The target is an Rrf2 family transcriptional regulator from unclassified Elusimicrobiota.

Target sequence, possibly one domain of the protein: MKFFKKNTDYAVRAIMYLARNRDRFISSSEISEKEGISLYFMRRILQILTNKKIVTSKEGISGGVKLSADVNTINVAKLMKIFQGRIELSDCKLKKDACPKRSQCVIRKRIKYIESKVITEFNNITVEGLLKDWEVARWK

Starting minibinder: MSLFEEVLARLMDLDEDEVEAAYNEVGKLYAEYMTRAEFEEFADIMMALVMFGDDPDNRRALVEKYREFVDRNQDAIIARRRAAQ

Every structure and binding outcome here is a computational prediction, and none comes from an assay.

Is N24D/F52Y/Q74G harmful or helpful to the starting binder?

Result: Helpful, the prediction says, and this variant becomes the baseline. Like the asparagine it replaces, D24 on the binder's second helix touches target S38 and hydrogen bonds to the L39 backbone, but it also reaches the backbone of Y40. On the third helix, Y52 stays against target K5 and trades packing on Q84 for a hydrogen bond to its backbone, while binder M51 loses touch with Q84. Position 74 has no steady target contact either way. The mutations arrive together, so none can take the credit alone.

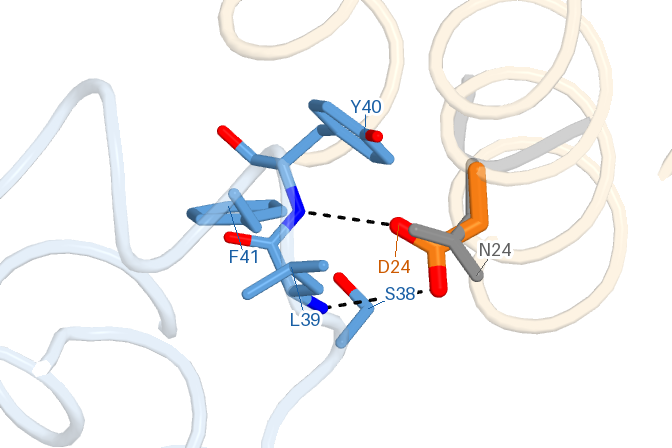
N24D beside target S38, L39, Y40 and F41, with the old side chain gray, the new one orange and target residues blue. In every panel, a dashed line is a polar contact in that particular model; only those that persist from model to model count as bonds in the text.

Would M51D strengthen the binder's modelled grip?

Result: Yes, greatly, and it joins the baseline. The methionine lies against target K5 and N7, with its own backbone hydrogen bonded to K5. Aspartate keeps all that and adds hydrogen bonds to the N7 side chain and the backbone of K6 and N7. Binder M47 also gains a backbone hydrogen bond to N7. A short carboxylate is well suited to accepting bonds from exposed backbone NH groups where a helix begins, which probably explains the gain.

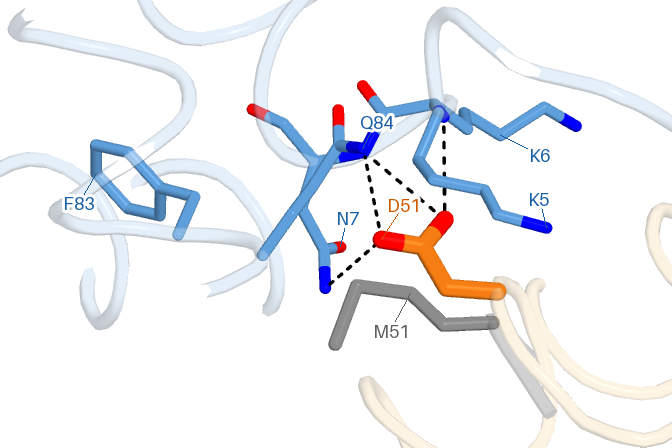
M51D with target K5, K6, N7, F83 and Q84.

Which way does predicted affinity move with A48S?

Result: It stays put, and the baseline keeps A48. Although this position is on the binder's third helix, neither alanine nor serine makes steady contact with the target, so the added hydroxyl has no evident partner there.

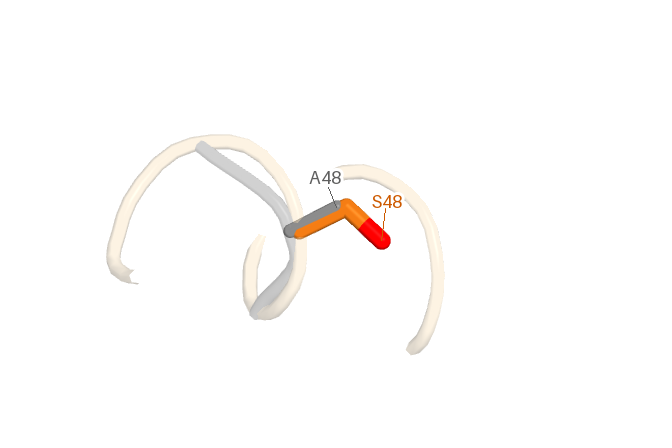
A48S, with no target residue close enough to draw.

Does computed binding drop with E16L/D24Q/A31S?

Result: Yes, sharply, and the variant is set aside. All three mutations are on the binder's second helix. Leucine gives up the salt bridges from E16 to target K2 and K6. Q24 touches S38 and Y40 but lacks the aspartate's hydrogen bonds to the target backbone. S31 stays against Y40 and adds a hydrogen bond to R43. The lost polar contacts are plausible causes, though their shares can't be separated.

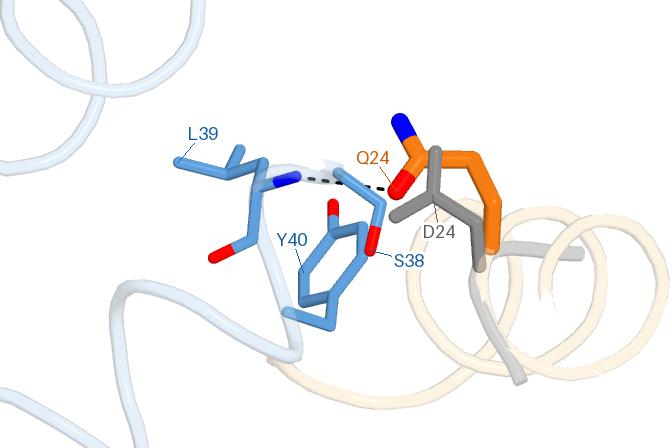
D24Q with target S38, L39 and Y40.

Is E16W/E40N/Y52Q predicted to bind better than the baseline, worse, or the same?

Result: Worse, so the baseline stands. W16 rests on target K6 but cannot form salt bridges, and binder D17 and E20 lose theirs to K6 too. N40 touches target R44 as the glutamate did, while Q52 lets go of K5 and Q84. New contacts from binder D24, G27 and M46 to target S38, Y40 and F41, respectively, don't make up the difference. Leaving K6 without acidic partners may be part of the cost.

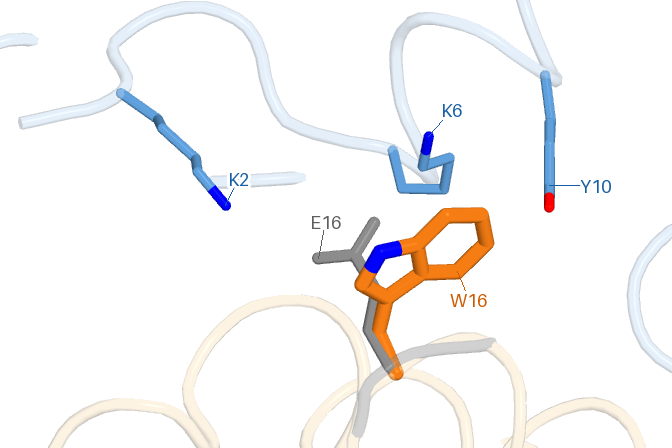
E16W with target K2, K6 and Y10.

Is A9E harmful or helpful?

Result: Neither, apparently: predicted binding is about the same, and A9 stays. This position on the binder's first helix has no steady target contact before or after. The target offers several lysines and arginines, but extra negative charge seems to do little without one in reach.

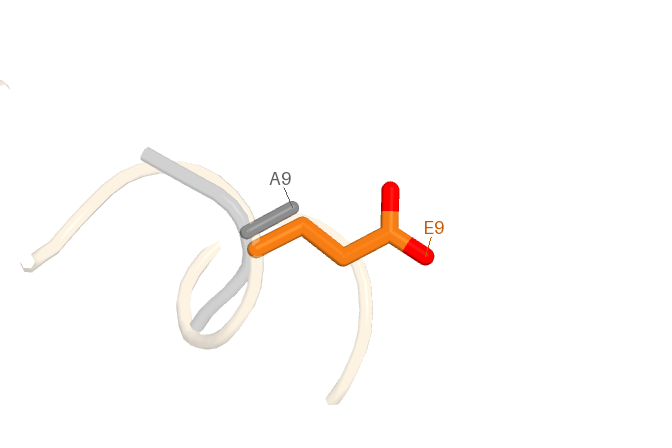
A9E, with no target residue near enough to show.

Would Y52L tighten the predicted hold on the target?

Result: No, it stays roughly where it was, and the baseline keeps Y52. Leucine loses both the tyrosine's packing on target K5 and its hydrogen bond to the Q84 backbone. Those contacts appear dispensable, a reminder that a visible hydrogen bond need not contribute much.

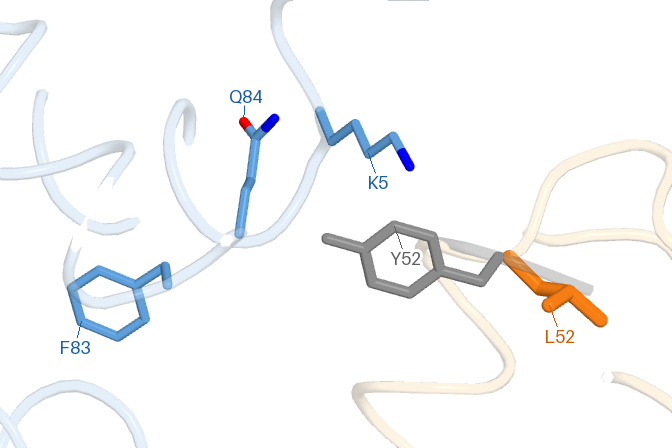
Y52L with target K5, F83 and Q84.

Where does modelled affinity go with E16L/V50A/D51G?

Result: Steeply downward, and the mutations are dropped. L16 replaces the salt bridges to target K2 and K6 with a backbone hydrogen bond to K6. A50 still touches F41 but no longer reaches K6. G51 only grazes K5, and the aspartate's hydrogen bond network is gone. Elsewhere, binder Y52 gains contacts with F83 and Q84, while binder F39 leaves R44 and Q47. Given what M51D did alone, losing D51 is the leading suspect, though the other mutations may contribute.

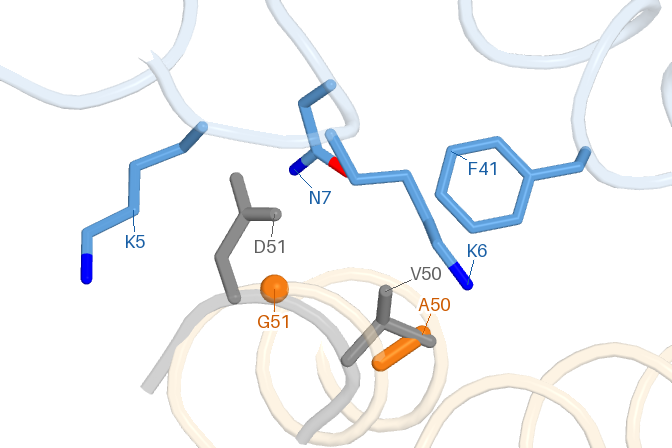
D51G and V50A with target K5, K6, N7 and F41.

Does F39L make predicted binding fall?

Result: Yes, it falls, so F39 stays. From the binder's third helix, the phenylalanine ring packs against target Y40, R44 and Q47, whereas leucine holds none of them steadily. Binder G27 and E40 pick up hydrogen bonds to Y40 and Q47, respectively, and E16 loses its salt bridge to K6. Leucine is hydrophobic too, so the ring's reach and flat face are probably what count.

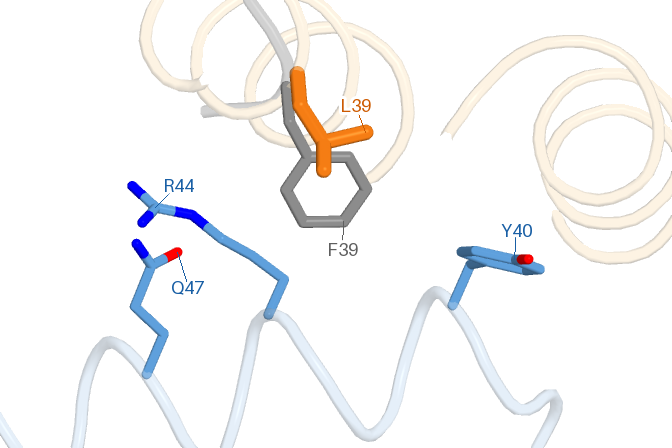
F39L with target Y40, R44 and Q47.

How does E20D/G27D/D44Q compare with the baseline in computed binding?

Result: Far worse, and it is not kept. In the baseline, binder E20 pairs with target K6, hydrogen bonds to Y10 and S38, and packs against F41. Binder G27 just brushes Y40, and D44 forms a salt bridge with R44. The variant cannot be placed reliably on the target, so its new contacts are unknown. Shortening E20, crowding Y40 and removing the charge opposite R44 are all possible causes.

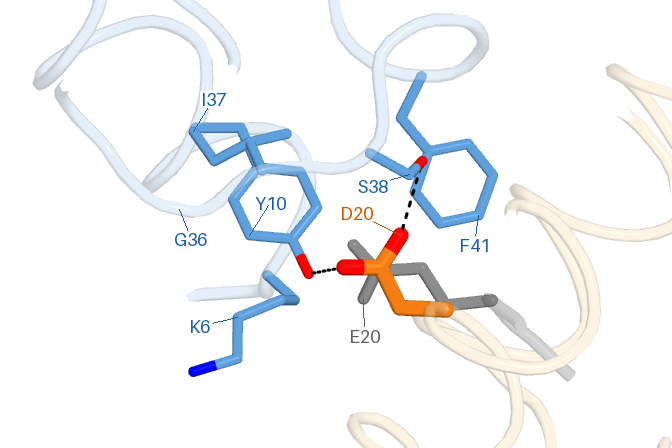
E20D with target K6, Y10, G36, I37, S38 and F41.

Does K28I harm or help?

Result: It does a lot of harm to predicted binding, and K28 remains. This lysine on the binder's second helix packs against target Y40, which isoleucine hardly reaches. A long, flexible chain may lie along the ring better than a short, branched one, although so small a contact change doesn't fully explain so large a loss.

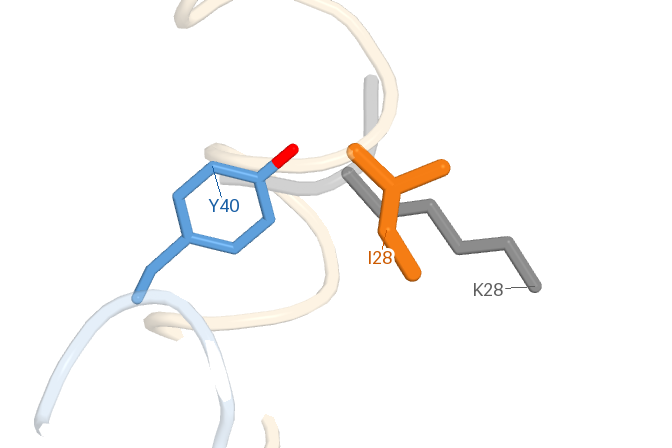
K28I with target Y40.

Would M47F strengthen the modelled grip?

Result: No, it weakens it, and M47 is retained. Phenylalanine keeps the methionine's contacts with target N7, F41 and R44, and even adds I45. Binder D24 also gains contacts with Y40 and F41. But binder E16 loses its salt bridge to K6, Y23 its hydrogen bond to Y40, and F39 its packing on Q47. The rigid ring may nudge the surrounding interface out of place where methionine can bend to fit.

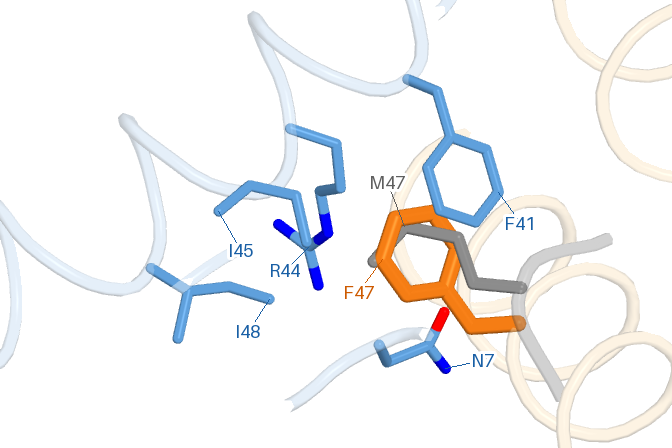
M47F with target N7, F41, R44, I45 and I48.

Which direction does predicted affinity take with D51W?

Result: Far downward, so D51 stays. Tryptophan packs on target K5 and Q84 but loses the hydrogen bonds to K5, K6 and N7, and it leaves binder Y52 without its contacts. Like the comparison with methionine, this suggests that a compact hydrogen bond acceptor is worth more here than hydrophobic bulk.

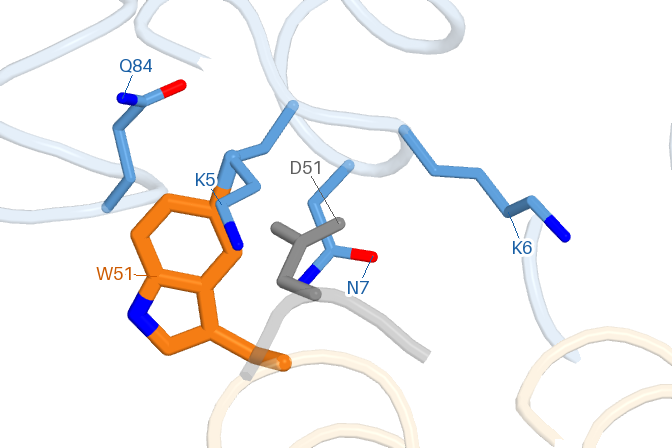
D51W with target K5, K6, N7 and Q84.

Does computed binding decline with E20W?

Result: Yes, heavily, and the baseline keeps E20. Tryptophan packs against target I37, S38 and F41, but gives up the glutamate's salt bridge to K6 and hydrogen bonds to Y10 and S38. Binder D17 also loses K6, while D24 gains a hydrogen bond to S38. This site seems to need a polar tip that a large ring cannot replace.

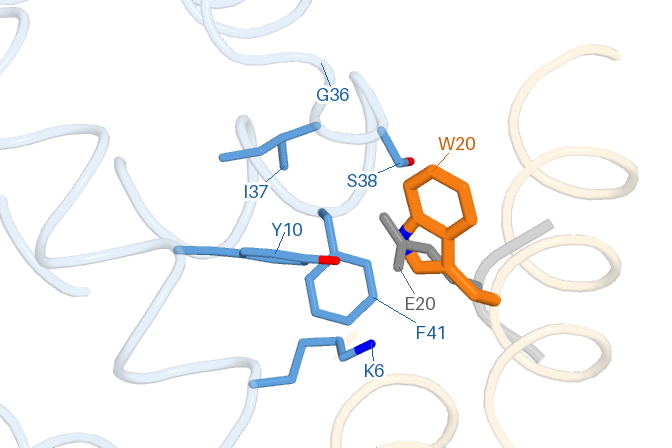
E20W with target K6, Y10, G36, I37, S38 and F41.

Is Y23A expected to bind better than the baseline, worse, or the same?

Result: Better, making it the new baseline. The tyrosine, on the binder's second helix, packs against target Y40 and F41 and hydrogen bonds to the Y40 backbone. Alanine keeps only the F41 contact, and binder E20 loses its salt bridge to K6. In return, binder D24 hydrogen bonds to S38, and the backbones of G27 and K28 hydrogen bond to Y40. Removing the ring may let this helix settle more snugly against the target.

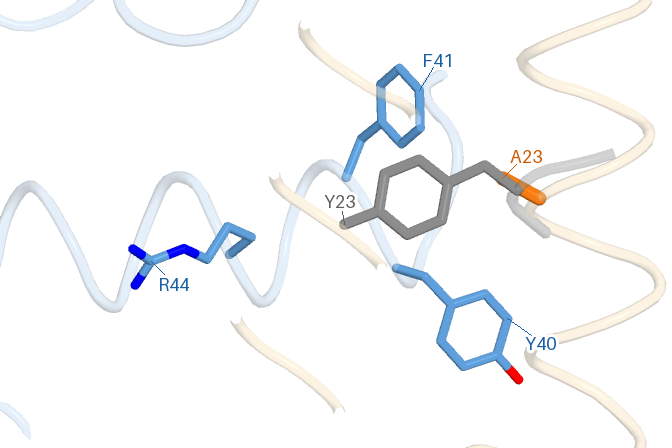
Y23A with target Y40, F41 and R44.

Is E16S harmful or helpful?

Result: Neither, as far as the prediction goes, and E16 stays. Serine exchanges the salt bridges to target K2 and K6 for a hydrogen bond to K6. Those bridges therefore look optional in this baseline, which cautions against blaming position 16 alone for the earlier losses with leucine or tryptophan.

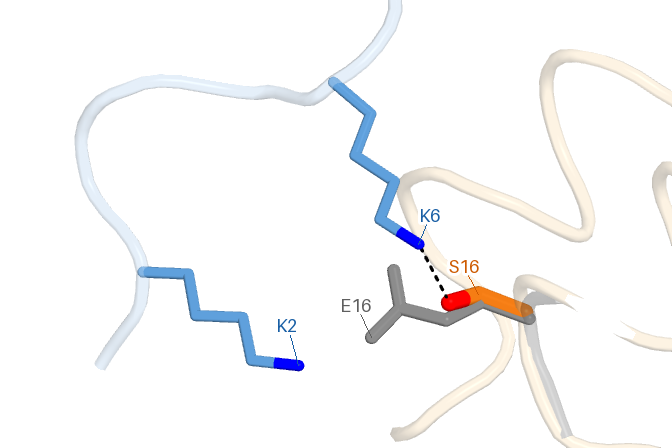
E16S with target K2 and K6.

The best design overall carries Y23A/N24D/M51D/F52Y/Q74G. It is predicted to bind far better than the starting binder, with a confidently modelled interface.

Final sequence: MSLFEEVLARLMDLDEDEVEAAADEVGKLYAEYMTRAEFEEFADIMMALVDYGDDPDNRRALVEKYREFVDRNGDAIIARRRAAQ

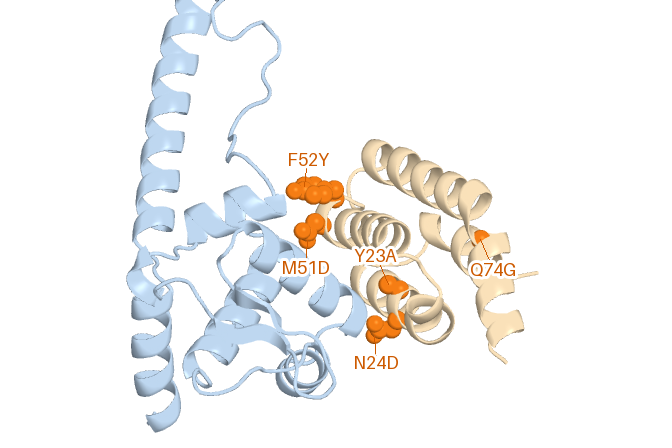
The final complex, with the target pale blue, the binder pale orange and side chains that differ from the start as orange spheres.

Against this target, the predictions favor a binder whose second and third helices combine well-placed acids with fitted packing. The clearest preferences are aspartate at binder position 51, hydrogen bonding to target K5 through N7, and glutamate at 20, reaching Y10 and S38. For packing, they favor a long lysine at 28 against target Y40, phenylalanine at 39 against Y40, R44 and Q47, and flexible methionine at 47 against N7, F41 and R44. Position 23 does better with a small alanine beside target F41. Binder D24 near S38, D44 opposite R44 and V50 against K6 and F41 are reasonable to keep, though none was tested alone.

Binder positions 9, 16, 48 and 52 each tolerate a substitution with little predicted effect. The changes to avoid are bulky aromatics at 20, 47 or 51, and shorter, branched side chains at 28 or 39.